Designing a minibinder for an archaeal DUF424 domain-containing protein

Target, DUF424 domain-containing protein: MITMKVTNINGEILLAAADSELVGREFRSGRLHINVKPEFYGEMKVSDETFLSTMNICTIANLVGRHVIDLAIKANFIDPENVINIGDVPHAQMARMPE

Starting binder: MLSKEVIKEIEKALAEIVVKHRKKKGEVKVKVEVEESEDGDRLYVYIYYFDEEDDEEELEPPDQLMIDIKGYSPEEIKNRLMIVIEILLKYKDQ

The two are predicted to dock like this:
Amino acid sequence: MITMKVTNINGEILLAAADSELVGREFRSGRLHINVKPEFYGEMKVSDETFLSTMNICTIANLVGRHVIDLAIKANFIDPENVINIGDVPHAQMARMPE
Amino acid sequence: MLSKEVIKEIEKALAEIVVKHRKKKGEVKVKVEVEESEDGDRLYVYIYYFDEEDDEEELEPPDQLMIDIKGYSPEEIKNRLMIVIEILLKYKDQ
């Protein structure tokens, strides 16, 4: 399952999405660290289809987890080379130019 | 394509924003790369944190950011990145 939160900030549509099993956990690998906070990634569980539809409309995205990242790569929202791995947990961020 | 001078200007502007949100001492370096293709141009931002003394394992580098930039002016791209980076830095700490 995917957990995500959509936040509107002055016309920006910020999507924070994570594999649901990661939410509330913290991961560290050397200098890399991520805390998958429910305050940022939310509590709402959604289908893969809903996540992908939201990726189409967001202006900024922050993605955590193998499942969400693999979906985003397959749909060409991000590239594999801009994924950072924190231990076994992949993370990536993307944005769009306006309109 | 963005010139080397424009890329360095963007890197400096983003680094200043990152430093503003950082409370620990140390250098911040921002690297910007552009990849051109027939389908569009993609810009990648990489943010690196350094300690003044030694590397600290508890220092968290921000991640990379990818953005499609085709058809936009250097000024539009710079201003967009400044907005996006500030939002990501500010709201990730809520």
């Amino acid at each position: 399952m995917i957990t995500m939160k959509v936040t509107n900030i002055n016309g920006e549509i910020l999507l924070a999405a994570a594999d649901s099993e990661l939410v509330g956990r913290e991961f560290r690998s050397g200098r890399l660290h991520i805390n998958v906070k429910p305050e940022f990634y939310g509590e709402m569980k959604v289908s893969d289809e809903t996540f992908l539809s939201t990726m189409n409309i967001c202006t900024i995205a922050n993605l955590v987890g193998r499942h969400v990242i693999d979906l985003a790569i397959k749909a060409n929202f991000i590239d594999p080379e801009n994924v950072i791995n924190i231990g076994d947990v992949p993370h990536a961020q993307m944005a769009r130019m306006p309109e | 394509m963005l010139s080397k001078e424009v890329i360095k200007e963007i890197e400096k502007a983003l680094a200043e924003i990152v430093v503003k949100h950082r409370k620990k001492k140390g250098e911040v370096k921002v690297k910007v790369e552009v990849e051109e293709s027939e389908d569009g141009d993609r810009l990648y931002v990489y943010i690196y944190y350094f300690d003044e003394e030694d590397d600290e394992e508890e220092l968290e580098p921000p991640d990379q950011l990818m953005i499609d930039i085709k058809g936009y002016s250097p000024e539009e791209i710079k201003n967009r990145l400044m907005i996006v980076i500030e939002i990501l830095l500010k709201y990730k700490d809520q």

All structures and effects on binding described here are computed predictions, not laboratory measurements.

1. Problem: What follows from changing P to A at position 62, in the binder's third strand? Solution: The modelled interface improves, and this mutant becomes the parent sequence. P62 only grazes target I84, and A62 lightly touches target L32 and I84. Nearby, binder P61 now packs on target I84 and binder D63 hydrogen-bonds to target Q93. Removing proline's rigid ring may let these neighbours settle against the target.

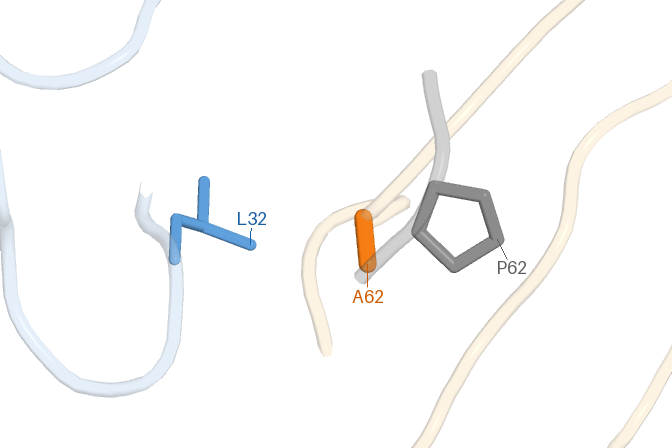
P to A at position 62 beside target L32, with the old binder laid onto the new pose, the old side chain gray, the new one orange and the target's residue blue. The close-ups each come from a single predicted structure, whose polar contacts are dashed; only those that persist from model to model count as bonds in the text.

2. Problem: Does F to W at position 50, in the second strand, matter? Solution: Predicted binding is essentially unchanged, so the parent sequence stays. F50 merely brushes target R31, and the larger tryptophan finds no lasting contact.

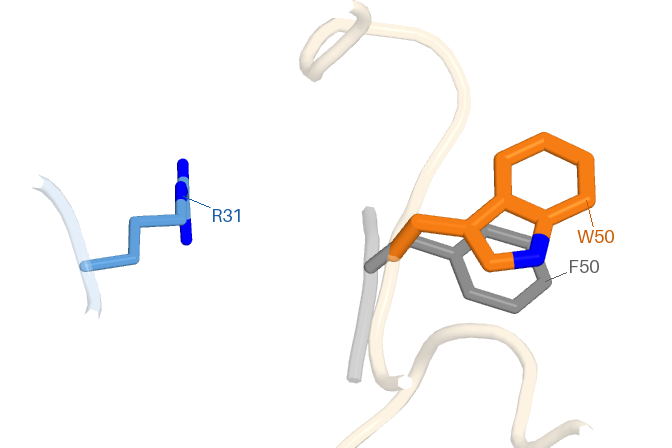
F to W at position 50, with target R31.

3. Problem: How does Y to H at position 44, also in the second strand, fare? Solution: It scores about level with the parent sequence and is not kept. Histidine preserves tyrosine's hydrogen bond and packing with target D79 but no longer packs on target N82, a loss that seems affordable.

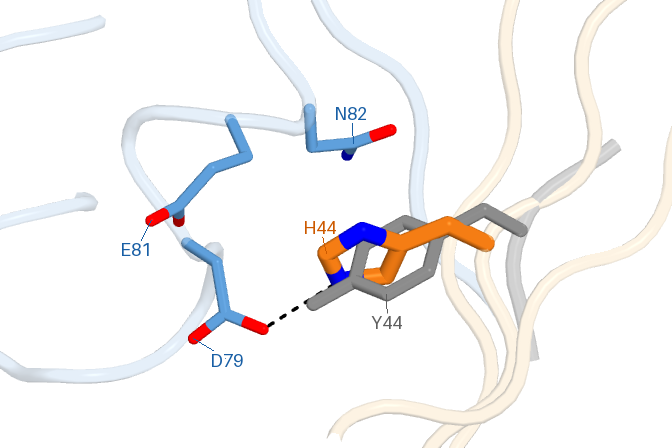
Y to H at position 44, with target D79, E81 and N82.

4. Problem: And Y to F at position 44? Solution: Again predicted affinity hardly moves, and Y44 stays. Phenylalanine packs on target D79 and N82 but lacks the hydroxyl that bonds to D79. Together, the two mutants suggest that neither this bond nor the N82 packing is essential by itself.

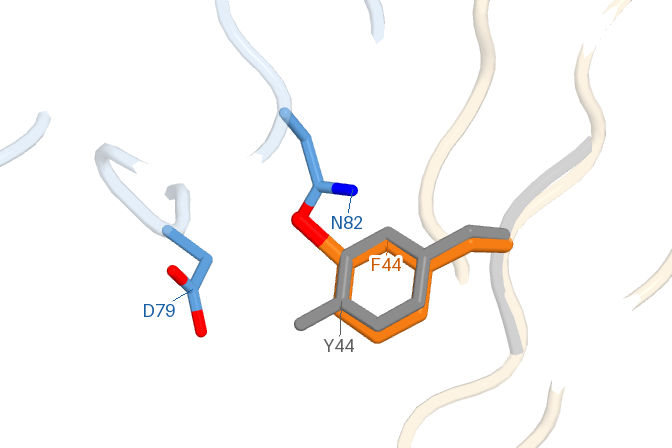
Y to F at position 44, with target D79 and N82.

5. Problem: What is the effect of R to L at position 42, in the same strand? Solution: The prediction is about the same, and the edit is dropped. R42 forms a salt bridge with target D79 and a hydrogen bond to the backbone of target N76. Leucine makes neither, so they appear to add little, although a new hydrogen bond from binder K92 to target Q93 may compensate.

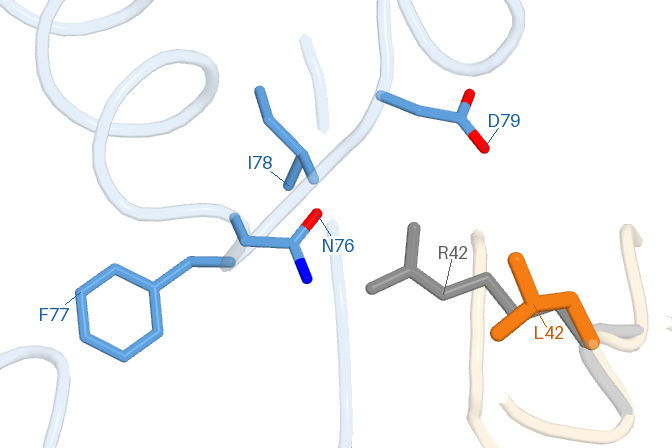
R to L at position 42, with target N76, F77, I78 and D79.

6. Problem: What happens with Y to F at position 44, D to E at position 54 and R to Y at position 80 together? Solution: Predicted binding is reduced, and the parent sequence stands. F44 was neutral alone, and E54 keeps the binder loop's salt bridge to target R31. In the second helix, Y80 still hydrogen-bonds to target E12 and the R96 backbone, but loses arginine's salt bridge to E12 and its packing on target P98. That makes position 80 the likeliest cause, though it is not tested alone.

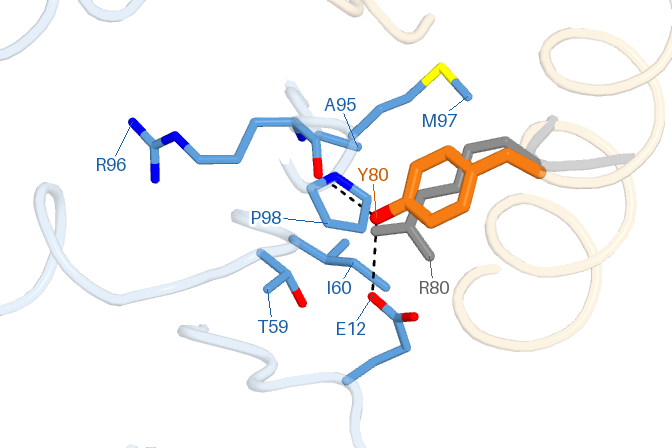
R to Y at position 80, with target E12, T59, I60, A95, R96, M97 and P98.

7. Problem: How does a mutant with L to A at position 65, V to I at position 84 and K to Y at position 92 compare? Solution: It comes out far behind in the prediction and is discarded. In the third strand, A65 keeps leucine's packing on target Q93 but no longer reaches M94. In the second helix, binder I84 meets target I60 and A95 as valine does. In the end loop, Y92 keeps lysine's contact with target F40 and adds N35. Lost bulk at 65 or crowding at 84 could be responsible, but the edits cannot be separated.

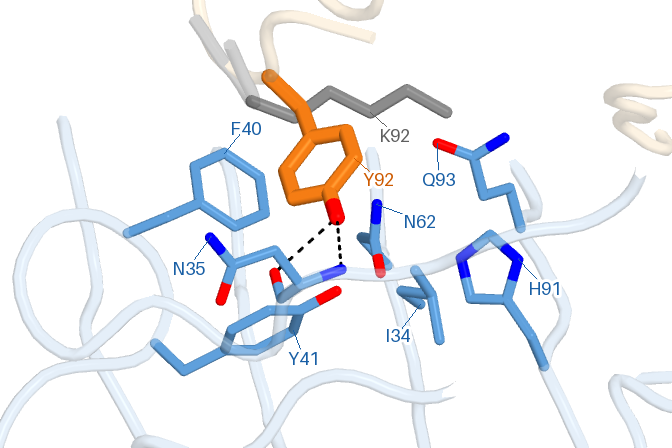
K to Y at position 92, with target I34, N35, F40, Y41, N62, H91 and Q93.

8. Problem: What does M to T at position 66, in the third strand, do? Solution: The mutant scores close to the parent sequence, which is retained. Threonine gives up methionine's packing on target N82, but the backbone hydrogen bonds to target Q93 and A95 survive. These pair a binder strand with a target strand, an arrangement that suits a beta-branched residue such as threonine.

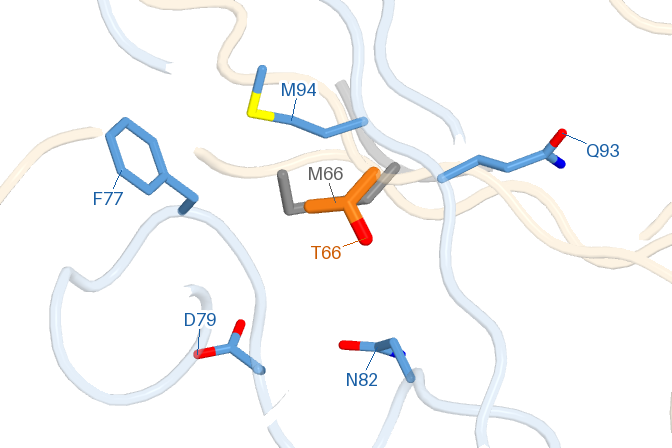
M to T at position 66, with target F77, D79, N82, Q93 and M94.

9. Problem: Where do L to H at position 65, M to L at position 66 and L to E at position 88 leave the design? Solution: The modelled interface deteriorates, so none is kept. H65 loses leucine's packing on target Q93 and M94, and the backbone bonds from binder positions 64 and 66 to the target strand disappear. In the second helix, E88 hydrogen-bonds to target N62 and stays on I60, bringing a charge beside that hydrophobic residue. Disrupted strand pairing is a plausible explanation, whichever edit causes it.

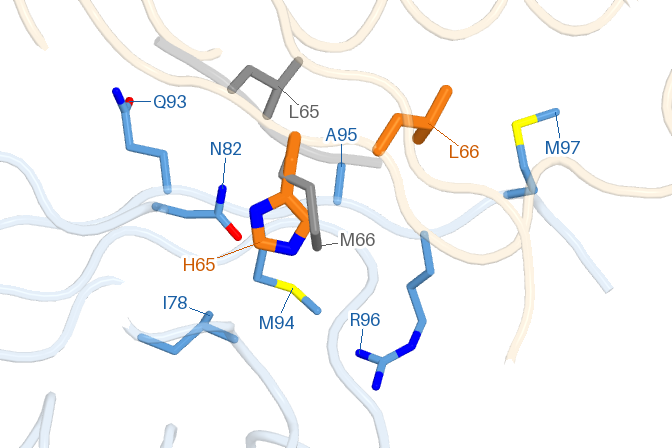
M to L at position 66 and L to H at position 65, with the old binder laid onto the new pose, beside target I78, N82, Q93, M94, A95, R96 and M97.

10. Problem: Does R to K at position 42 make a difference? Solution: Predicted affinity is much the same, and R42 remains. Lysine holds the salt bridge to target D79 but not the bond to the target N76 backbone. Since leucine does about as well, charge here seems optional.

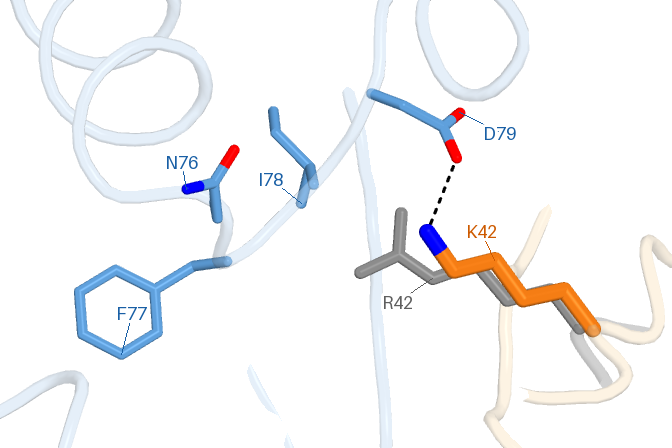
R to K at position 42, with target N76, F77, I78 and D79.

11. Problem: What comes of D to S at position 63, I to E at position 77 and V to S at position 84? Solution: Predicted affinity is much lower, and the parent sequence is unchanged. S63 preserves the hydrogen bond to target Q93. In the second helix, however, E77 loses isoleucine's contact with target M97, and S84 touches target I60 but no longer A95. Polar side chains probably cover this hydrophobic surface poorly.

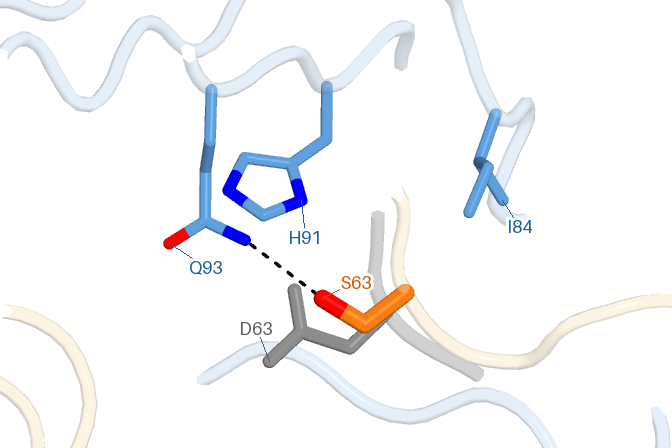
D to S at position 63, with target I84, H91 and Q93.

12. Problem: How do R to H at position 42, D to Y at position 68 and R to T at position 80 perform together? Solution: The mutant scores below the parent sequence and is set aside. H42 loses the salt bridge to target D79, as leucine did without harm, and Y68 only skims the target, like the aspartate it replaces. T80 packs on target M97 and P98 but makes no bond to E12 or the R96 backbone. As with tyrosine, the missing salt bridge to E12 is a reasonable suspect.

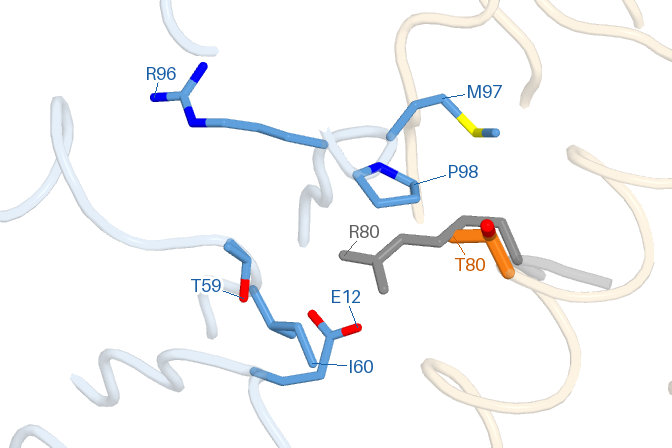
R to T at position 80, with target E12, T59, I60, R96, M97 and P98.

13. Problem: What about D to N at position 54, in a binder loop? Solution: Predicted binding is about equal, and D54 is kept. Uncharged asparagine gives up the salt bridge with target R31, suggesting that this pair contributes little.

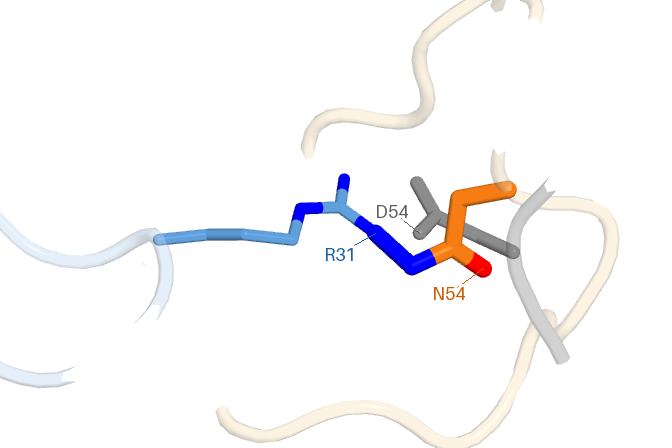
D to N at position 54, with target R31.

14. Problem: What results from V to F at position 84, D to Y at position 93 and Q to Y at position 94? Solution: The modelled interface deteriorates sharply, and the edits are dropped. F84 adds target R96 to valine's contacts with I60 and A95. At the binder's tail, Y93 loses a backbone bond to target K37, Y94 packs on target H33 and I34, and binder K92 leaves target F40. The ring at 84 may be too bulky, or the rearranged tail may be costly.

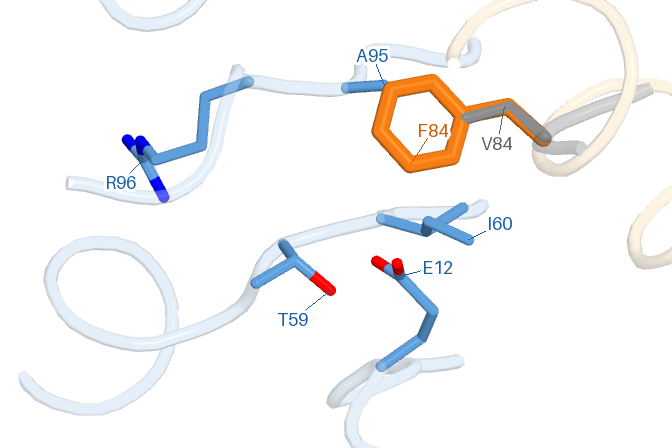
V to F at position 84, with target E12, T59, I60, A95 and R96.

15. Problem: What is the outcome of Q to N at position 64, M to Q at position 66 and K to Y at position 92? Solution: Predicted binding is improved, and this mutant becomes the parent sequence. N64 keeps a hydrogen bond to target N82 and adds one to its backbone. Q66 maintains the strand pairing, packs on target I78 and M94, and uses its amide, which methionine lacks, to bond to the backbone of target F77 and D79. Y92 extends from target F40 to N62, H91 and Q93, hydrogen-bonding to H91. Binder R42 loses its bonds to the target. No single edit can take the credit, and Y92 also appears in mutant 7, with different contacts and a far poorer prediction.

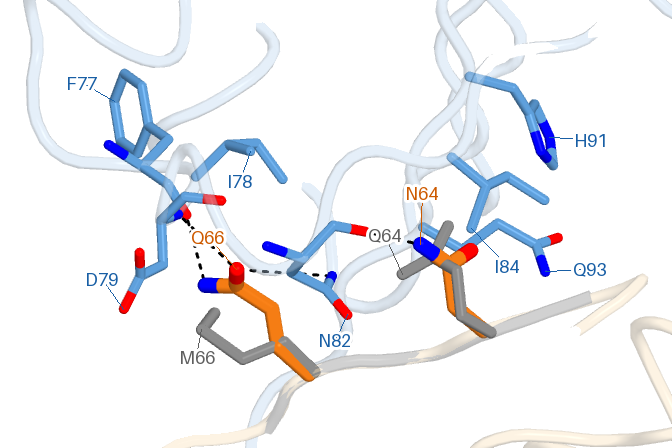
M to Q at position 66 and Q to N at position 64, with target F77, I78, D79, N82, I84, H91 and Q93.

16. Problem: How does the new parent sequence respond to Q to R at position 66, Y to M at position 72 and I to V at position 77? Solution: Predicted affinity is far lower, so all three are rejected. R66 keeps the strand pairing and gains a salt bridge with target D79, but leaves M94. In a binder loop, M72 stays on target M97 but loses tyrosine's bond to the P98 backbone, while the shorter V77 loses hold of M97. A looser grip on this end of the target may outweigh the new charge pair, though arginine itself could also fit poorly.

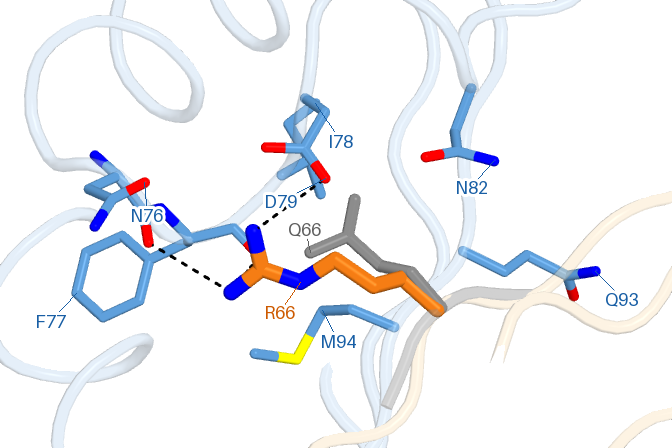
Q to R at position 66, with target N76, F77, I78, D79, N82, Q93 and M94.

17. Problem: Does E to D at position 56, in a binder loop, change anything? Solution: The mutant finishes about even in the prediction, and E56 stays. Neither acidic side chain makes a lasting contact with the target.

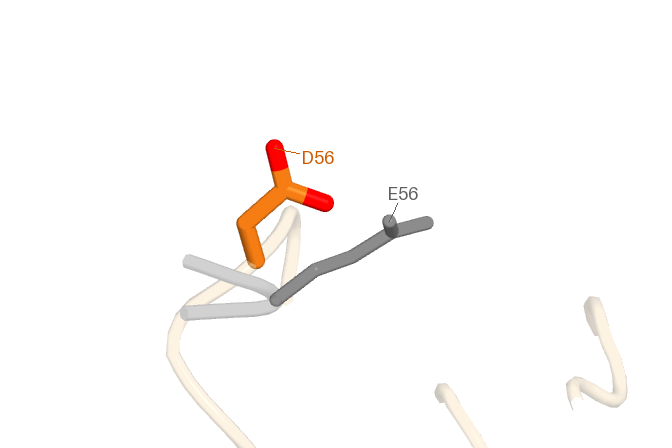
E to D at position 56, with no target residue near enough to draw.

The best design is mutant 15, which carries A62, N64, Q66 and Y92 and comes out ahead of the starting binder, with a confidently predicted interface.

Final binder: MLSKEVIKEIEKALAEIVVKHRKKKGEVKVKVEVEESEDGDRLYVYIYYFDEEDDEEELEPADNLQIDIKGYSPEEIKNRLMIVIEILLKYYDQ

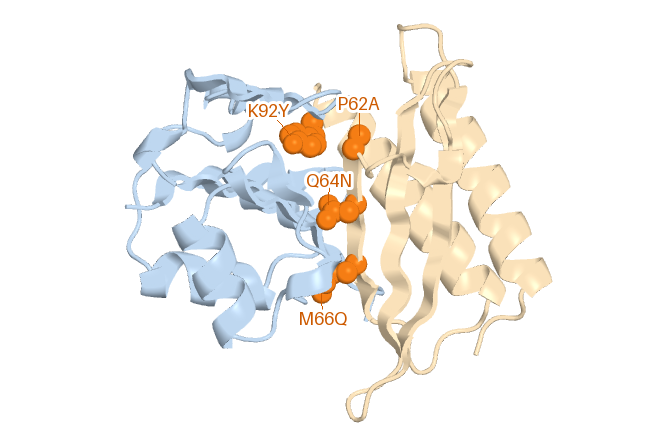
The final complex, with the target pale blue, the binder pale orange and the side chains that differ from the start as orange spheres.

The predictions favor a binder whose third strand pairs with target Q93 to A95, with alanine rather than proline at 62 and leucine at 65. As a set, they favor small or medium amides at 64 and 66, bonding to target N82 and the F77 to D79 loop, and tyrosine at 92 against target F40 and H91.

On the binder's second helix and the loop before it, they favor R80 opposite target E12, compact V84 and hydrophobic L88 on target I60, and I77 and Y72 on target M97. Mutants that remove the charge at 80, shrink 65 or 77, make 65, 77 or 88 polar, or replace valine at 84 all come out behind in the prediction, though always alongside other edits, so these are cautions rather than isolated effects. Binder positions 42, 44, 50, 54 and 56 tolerate the single edits tried, and salt bridges to target D79 or R31 appear to offer little.